# A nanobody against a Spirosoma transcription-repair coupling factor

A tryptophan, set in a loop between a helix and a β-strand, is the most distinctive residue of this binding site. The target is the transcription-repair coupling factor from Spirosoma, possibly just one domain of it, and the binder is a nanobody. All structures and effects on binding here are a computer model's judgments, not measurements.

Target sequence: MFVHTVFFWLRHPESQDDHQALRAGLEGLKSITDITTAYVGTPAETRRPVIDHSYDFALTLVFADKAAHDAYQVHPGHLAFVDKCSHLWERVQIYDAVS

Starting nanobody: QVQLQESGGGLVQAGGSLRLSCAASERTIEDYHMGWFRQGPGKEREFAAAIFWNPEYAYYADSVKGRFTISRDNDKNTVYLQMNSLKPDDTAVYYCAADDGSDVILFFSPRNIEYWGQGTQVTVSS

Predicted complex (target, then binder):
């Protein structure tokens, strides 16, 4: 399994329109057939010092292997998402893991 | 490290064509996402065109779609941007960009790009 996790910080975290736009874009990614499992989330209500809850959205994508992940990266749906939505965030952080 | 050197910029009349080249050295570029960004007067650097690898796929900003064509020649370690039907609004410094293929999401934001060329000026007169 290849697990691709992305955290997003909005440029304008106070904007409900921007929250809705990014959520819609992220939910749209779930239709890409290279993805085995997808989750779109926001920070949980957990507050221990080790927990980073400063991000606005989390995207978790599970792929069968690296080849499926690499195909997703250049899939027209993913490219359109990045092109349309990248103005919404000021920062992303990515973690890739294998099992 | 990859080093990028642009060439082919210049002055051209509206409706004309130019071909930009980006020669890479130090590393082969066949495993890199490559692209062109541009910065017009008083504007931020913006995405124009990209050619991704694995699988190879070309992607264009709406403002240049149908007029610009990106290509790569791995034997020459070079990326090209063929610019046709040029307009005054295409006037900008054009920058070659390279990323070692980690994540496409980062490629559309200039601040996340690993390697830049020095830029080449394109001026389109009316």
């Amino acid at each position: 399994m290849f697990v691709h996790t992305v955290f997003f910080w909005l440029r304008h975290p106070e904007s409900q329109d921007d929250h809705q736009a990014l959520r819609a874009g992220l939910e749209g990614l779930k239709s890409i057939t290279d993805i085995t499992t997808a989750y779109v989330g926001t920070p949980a209500e957990t507050r221990r010092p080790v927990i980073d809850h400063s991000y606005d959205f989390a995207l978790t994508l599970v792929f069968a292997d690296k080849a499926a992940h690499d195909a997703y990266q250049v899939h027209p749906g993913h490219l359109a998402f990045v092109d349309k939505c990248s103005h919404l965030w000021e920062r992303v952080q990515i973690y890739d893991a294998v099992s | 490290q990859v080093q990028l050197q642009e060439s082919g910029g210049g002055l051209v009349q509206a409706g004309g064509s130019l071909r930009l080249s980006c020669a890479a050295s130090e590393r082969t570029i066949e495993d890199y996402h490559m692209g062109w960004f541009r910065q017009g007067p008083g504007k931020e650097r913006e995405f124009a065109a990209a050619i991704f690898w694995n699988p190879e796929y070309a992607y264009y900003a709406d403002s240049v779609k149908g007029r610009f064509t990106i290509s790569r020649d791995n034997d020459k370690n070079t990326v090209y941007l063929q610019m046709n039907s040029l307009k005054p609004d295409d006037t900008a410094v054009y920058y070659c960009a390279a990323d070692d293929g980690s994540d496409v999401i980062l490629f559309f934001s200039p601040r996340n790009i690993e390697y830049w060329g020095q830029g080449t000026q394109v001026t389109v007169s009316s």

Numbering is sequential along each chain, with no antibody scheme. Each design modifies the baseline, the best nanobody so far. Initially, CDR2 lies against target helix residues Val74, Leu79 and Asp83, while CDR3 reaches the helices, the sheet and target Trp89.

## CDR2 and CDR3 across the site

The first design combines p.Pro55Val, p.Val104Ile, p.Leu106Val and p.Ser109Ala, and predicted affinity increases. Binder Ala109 meets target Arg91, where serine had no lasting contact. Binder position 55 stays against target Val74, and position 106 still grazes target Val92 and Ile94. Binder Ile104 only brushes target Gln73, giving up valine's backbone hydrogen bond to it and its contact with target Leu79. The pose also shifts, and no single replacement can take the credit. All four enter the baseline.

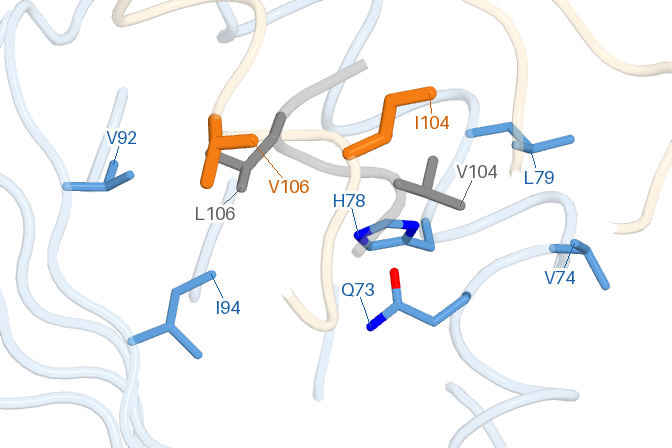
Replacements p.Val104Ile and p.Leu106Val near target Gln73, Leu79, Val92 and Ile94, with old side chains gray, new ones orange and target residues blue. Here and below, any dashes link polar atoms that lie close in one sampled model; only those that persist from model to model count as bonds in the text.

With p.Ala109Thr, predicted binding is weaker, so alanine stays. Threonine keeps the contact with target Arg91, reaches target Val92 and hydrogen-bonds to target Trp89. However, binder Phe52 and Tyr59 lose target Leu79. The branched side chain may gain its local contacts at the cost of fit elsewhere.

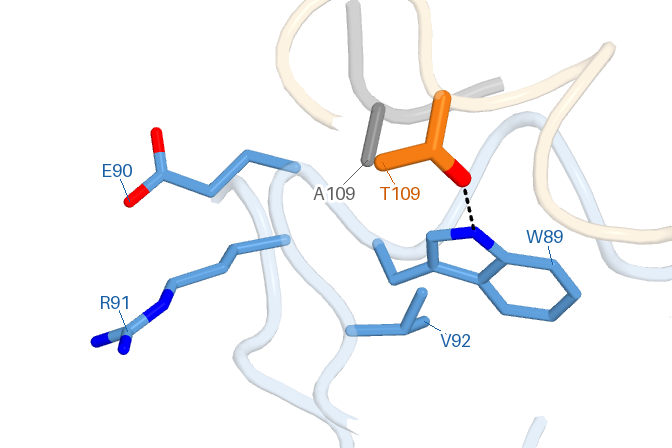
Replacement p.Ala109Thr beside target Trp89, Glu90, Arg91 and Val92.

Together, p.Val55Ile, p.Tyr57Asn, p.Ile105Trp and p.Phe108His are predicted to be severely damaging and are dropped. The model cannot place this nanobody reliably. In the baseline, binder Ile105 sits among target Val6, Phe8, Trp89, Val92 and Ile94, and binder Phe108 rests against target Val82, Ser86 and Trp89. Tryptophan could overfill that hydrophobic pocket, but the other replacements may be just as responsible.

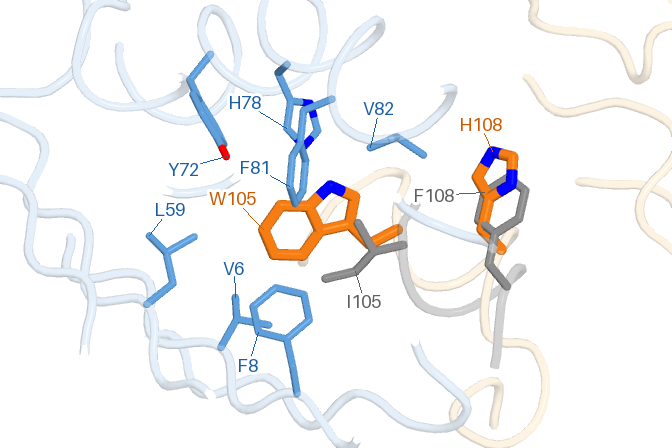
Replacements p.Ile105Trp and p.Phe108His near target Val6, Phe8, His78 and Val82.

## The margins of the interface

Replacement p.Pro110Arg is predicted to be tolerated, with no clear gain, and is not adopted. Proline has no persistent target contact here. Arginine comes near the like charge of target Arg11 and finds no acidic partner.

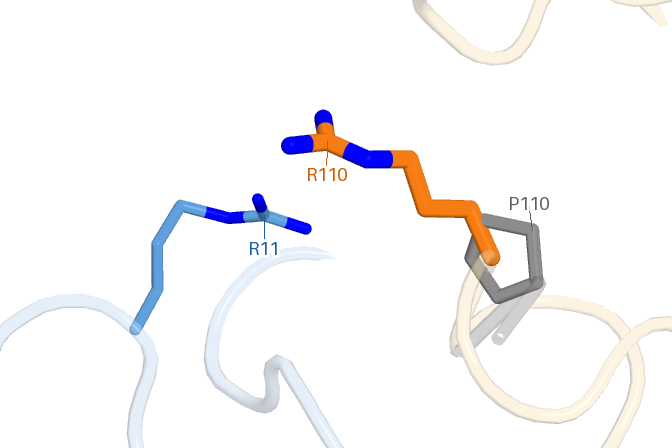
Replacement p.Pro110Arg near target Arg11.

The design carrying p.Phe107Ile is superior by the score and becomes the baseline. Neither side chain keeps contact with the target, so the effect is presumably indirect, perhaps through the shape of CDR3. Binder Asp103 now reaches target Ile94 and binder Ile104 reaches target His78, while binder Phe52 loses target Val74 and Leu79.

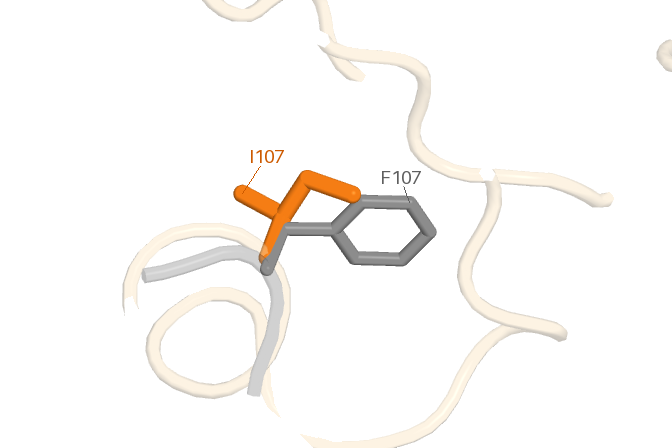
Replacement p.Phe107Ile, with no target residue close enough to draw.

In CDR2, p.Phe52Leu is expected to enhance affinity and is carried forward. The phenylalanine no longer engages the target, whereas leucine lightly touches target Leu79. So faint a contact explains little, though the smaller side chain may sit more easily beside the helix.

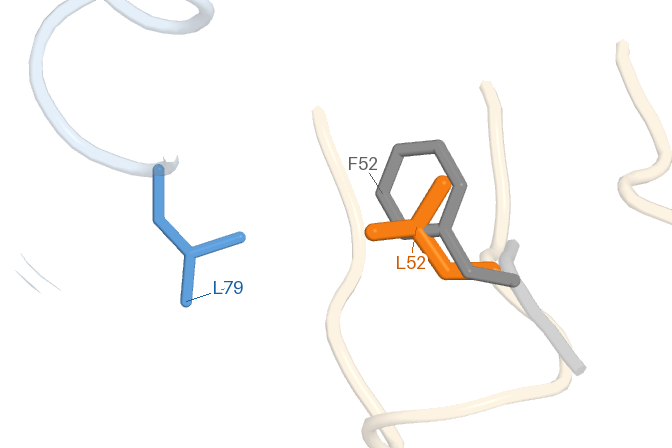
Replacement p.Phe52Leu beside target Leu79.

On this baseline, p.Pro110Arg is tried again, and predicted affinity increases. Binder Pro110 now lies against target Glu90, and arginine turns that contact into a salt bridge, although target Arg11 remains close. The intervening replacements may have brought the acid within reach: the value of a replacement depends on its background. Arg110 joins the baseline.

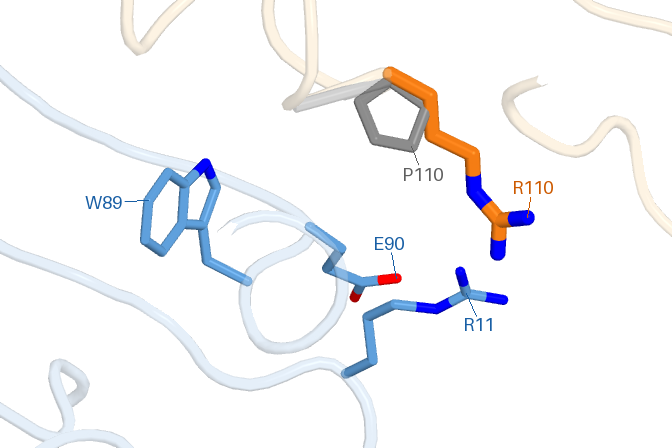
Replacement p.Pro110Arg among target Arg11, Trp89 and Glu90.

## The target's sheet and its edge

Replacement p.Val106Ala is expected to reduce affinity and is discarded. Valine skims target Val92 and Ile94, whereas alanine reaches only Val92. Binder Asp103 also loses its hydrogen bond to target Gln73, and binder Ala109 leaves target Arg91. Valine's bulk may help brace the loop.

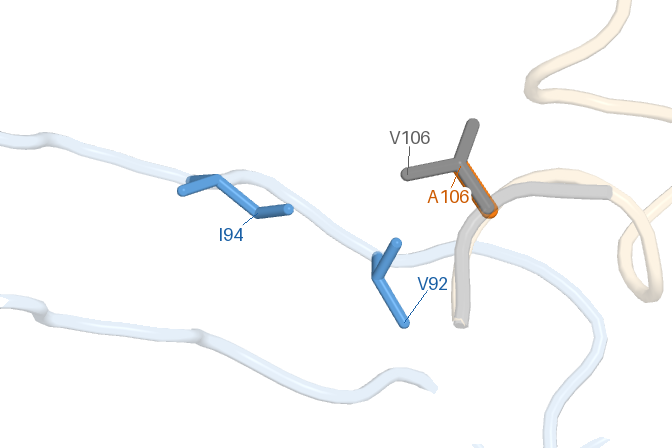
Replacement p.Val106Ala beside target Val92 and Ile94.

For p.Asn112Gln, predicted binding is much weaker, and asparagine stays. Both amides touch target Arg91 and hydrogen-bond to the backbone of target Val92, but glutamine loses the packing against Val92. Binder Ile104 also loses its backbone bond to target Gln73. The extra methylene may displace the loop in order to preserve the bond at the strand.

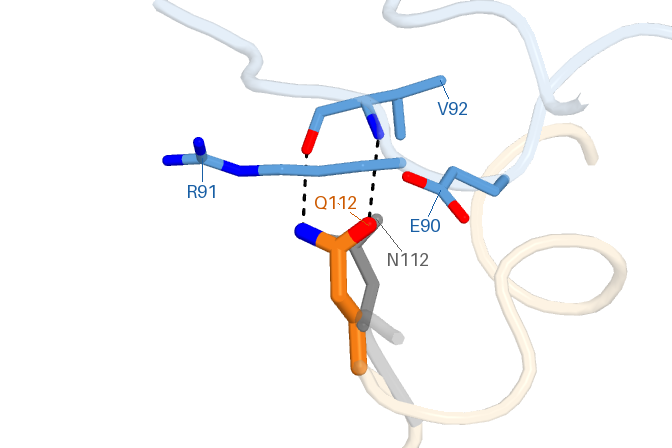
Replacement p.Asn112Gln beside target Glu90, Arg91 and Val92.

The combination of p.Tyr57Val, p.Ile105Phe, p.Phe108Tyr and p.Arg111Thr is far inferior by the score and is set aside. No dependable complex emerges. The replacements affect binder Tyr57's contact with target Leu79, the hydrophobic contacts of binder positions 105 and 108, and binder Arg111's salt bridge to target Glu90. Their effects cannot be separated.

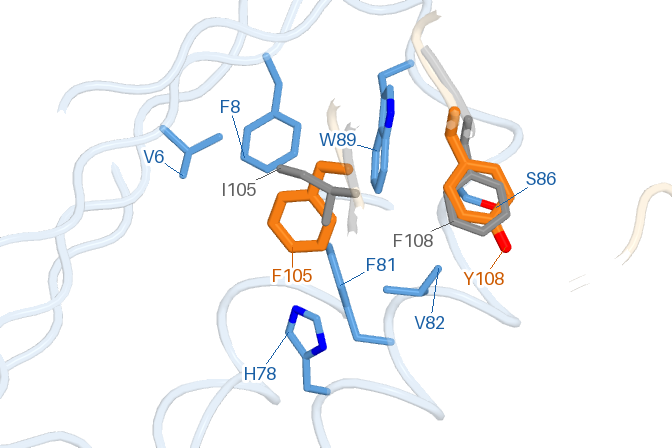
Replacements p.Ile105Phe and p.Phe108Tyr near target Phe8, Val82, Ser86 and Trp89.

## The target's helices

With p.Leu52Ile, predicted affinity decreases sharply, so leucine remains. The light touch on target Leu79 disappears, and binder Asn54 loses target Val74. Because these side chains are isomers, shape is the likely cause: branching next to the backbone may disturb CDR2.

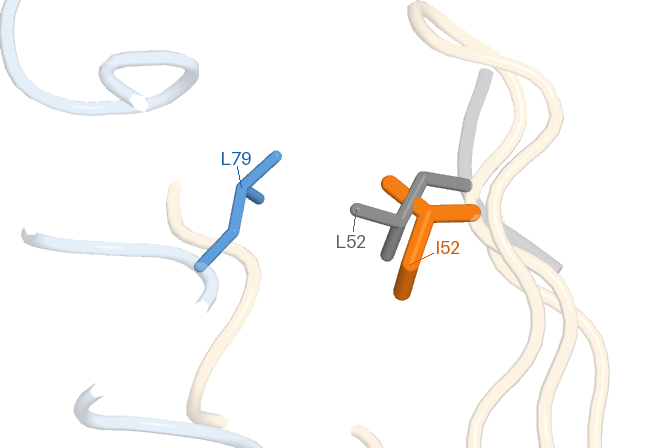
Replacement p.Leu52Ile near target Leu79.

The reverse exchange in CDR3, p.Ile104Leu, is predicted to be strongly damaging and is not kept. By this baseline, binder Ile104 lies against target His78 and Val82 and makes a backbone hydrogen bond to target Gln73. Leucine retains the packing but loses the bond, and binder Asn54 and Tyr57 lose their helix contacts. Here β-branching may hold the backbone in position.

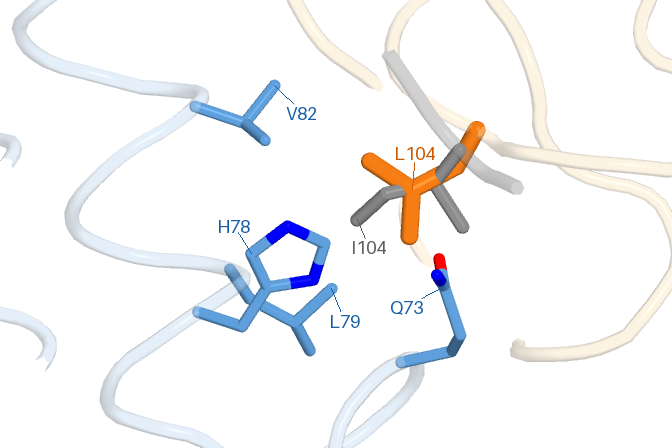
Replacement p.Ile104Leu among target Gln73, His78, Leu79 and Val82.

Predicted binding is far weaker with p.Leu52Asp, which is also dropped. Aspartate makes no lasting target contact, and binder Tyr57 and Tyr59 lose, respectively, their packing and hydrogen bond with target Leu79. A charge probably suits this nonpolar spot poorly, although the isoleucine result shows that hydrophobicity alone is insufficient.

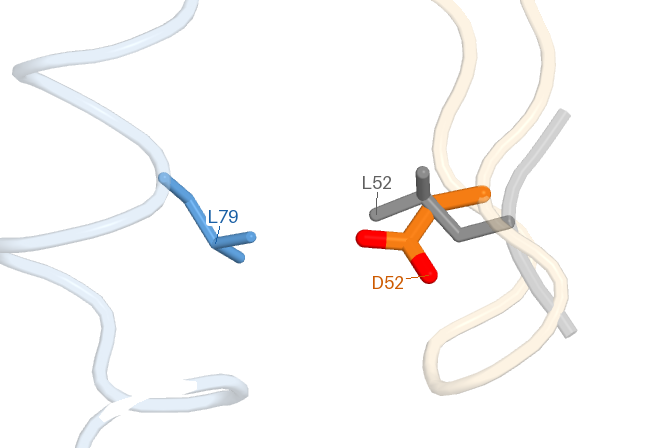
Replacement p.Leu52Asp near target Leu79.

A design with p.Leu52Arg, p.Tyr59Leu, p.Asp103Glu and p.Ile105Val is expected to reduce affinity greatly, leaving the baseline unchanged. Its binding mode is uncertain. Leucine lacks the hydroxyl with which binder Tyr59 can bond to the backbone of target Leu79, and glutamate lengthens the side chain that bonds to target Gln73. Either could matter, as could the new charge at binder position 52 or the smaller residue at 105.

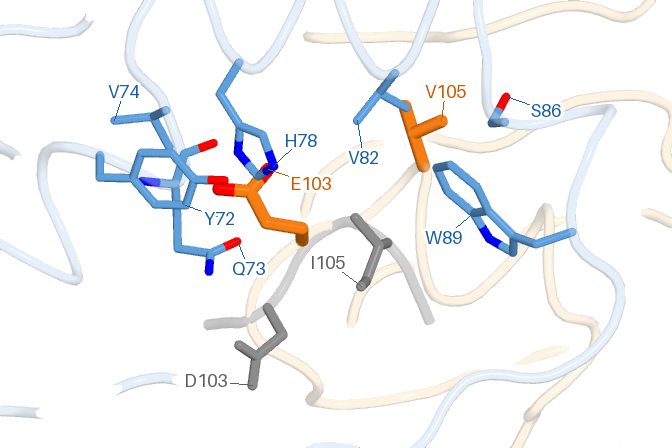
Replacements p.Ile105Val and p.Asp103Glu, laid onto the baseline pose, near target Gln73, His78, Val82 and Trp89.

Replacement p.Phe108Ile is markedly inferior by the score, so phenylalanine stays. The ring covers target Val82 and Ser86, which isoleucine scarcely reaches. The pose shifts, and binder Tyr59 loses its bond to target Leu79. A broad, flat side chain seems to help seat the nanobody on this helix.

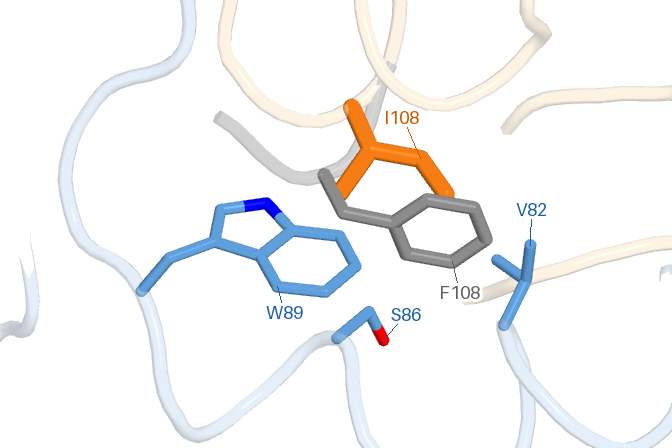
Replacement p.Phe108Ile beside target Val82, Ser86 and Trp89.

## Around target Trp89

Predicted affinity decreases steeply with p.Ile105Ser, which is discarded. Serine preserves both the backbone hydrogen bond and the contact with target Trp89, but loses target Val6, Phe8, Val92 and Ile94. With the backbone bond intact, the loss most likely comes from leaving the hydrophobic pocket unfilled.

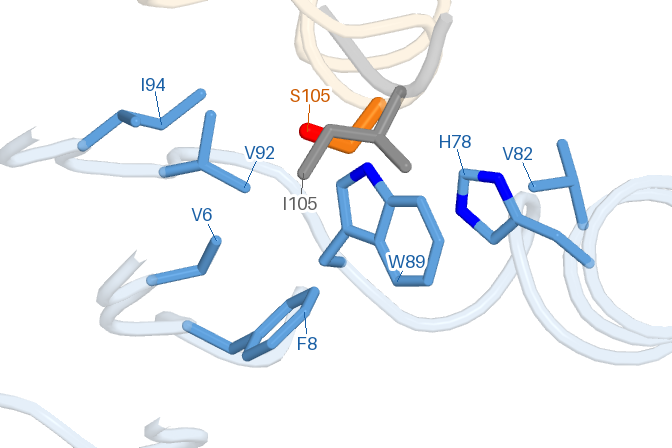
Replacement p.Ile105Ser among target Val6, Phe8, Trp89, Val92 and Ile94.

Next, p.Ala109Gly is predicted to be damaging, and alanine is retained. Glycine gives up the contact with target Arg91 and only skims target Trp89 and Glu90. It may also loosen the loop. Taken with the earlier threonine design, this suggests that a methyl group is about the size that fits.

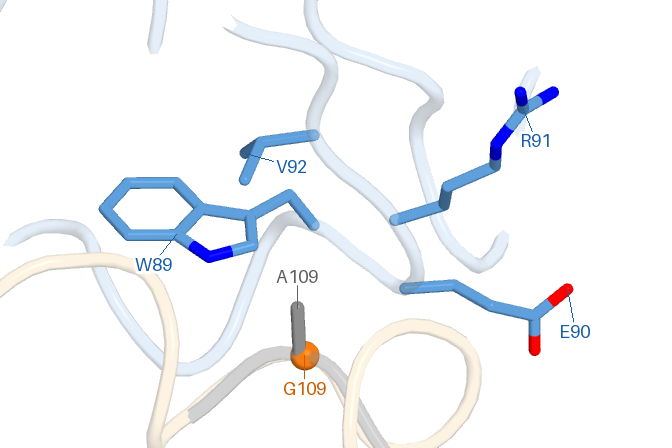
Replacement p.Ala109Gly beside target Trp89, Glu90 and Arg91.

With p.Asn112Met, predicted binding is much weaker, and the baseline stands. Methionine cannot make asparagine's hydrogen bond to the backbone of target Val92, and merely brushes target Arg91, Val92 and Gln93. Since glutamine keeps the bond and also fares badly, this position appears to need short length as well as polarity.

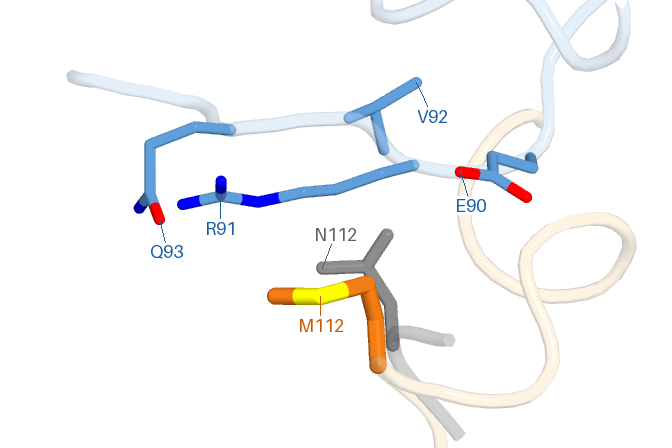
Replacement p.Asn112Met beside target Arg91, Val92 and Gln93.

Combining p.Asn54Met, p.Asp103Phe, p.Ile105Val and p.Phe108Met is expected to reduce affinity severely, and none is adopted. The model settles on no trustworthy arrangement. Phenylalanine cannot reproduce binder Asp103's side-chain hydrogen bonding, valine offers the pocket less bulk, and methionine replaces the ring over target Val82. These are plausible costs, but none is isolated.

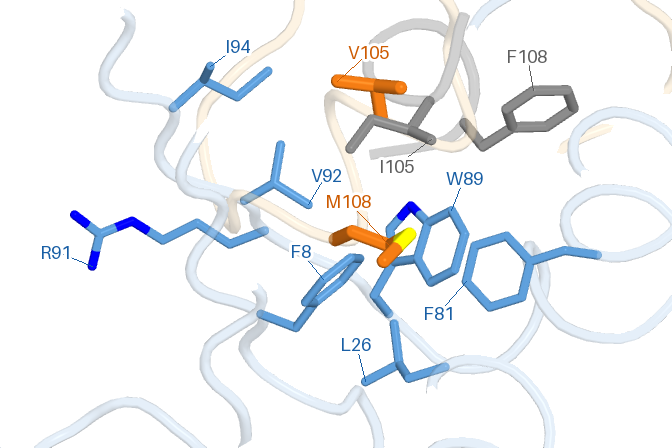
Replacements p.Ile105Val and p.Phe108Met, laid onto the baseline pose, near target Phe8, Trp89, Val92 and Ile94.

## The whole interface

The best design overall carries p.Phe52Leu, p.Pro55Val, p.Val104Ile, p.Leu106Val, p.Phe107Ile, p.Ser109Ala and p.Pro110Arg. Its predicted binding is far stronger than that of the starting nanobody, and its interface is modelled with confidence.

Final nanobody: QVQLQESGGGLVQAGGSLRLSCAASERTIEDYHMGWFRQGPGKEREFAAAILWNVEYAYYADSVKGRFTISRDNDKNTVYLQMNSLKPDDTAVYYCAADDGSDIIVIFARRNIEYWGQGTQVTVSS

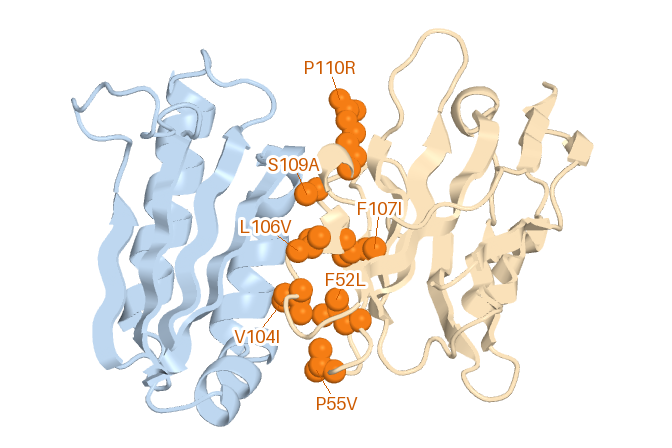
The final complex, with the target pale blue, the binder pale orange and side chains that differ from the start shown as orange spheres.

The predictions favor a hydrophobic center built from closely fitting shapes. Binder Ile105 fills the pocket of target Val6, Phe8, Trp89, Val92 and Ile94. Beside it, β-branched Ile104 lies against target His78 and Val82, and aromatic Phe108 covers target Val82 and Ser86. Binder Leu52, Val106 and Ile107 are preferred despite little or no contact, perhaps because they support the loops.

Around this center, the predictions favor a short amide at binder position 112 for the backbone of target Val92, alanine at 109 against target Arg91, and arginine at 110 when it can join binder Arg111 in pairing with target Glu90. Binder Tyr59 and Asp103 hydrogen-bond to target Leu79 and Gln73, although neither is tested alone.

The changes to avoid, by these predictions, are a small polar residue in the pocket, loss of the ring at binder position 108, a longer side chain at 112, trimming 106 or 109, and aspartate at 52. Even exchanging leucine and isoleucine at binder position 52 or 104 carries a large predicted cost.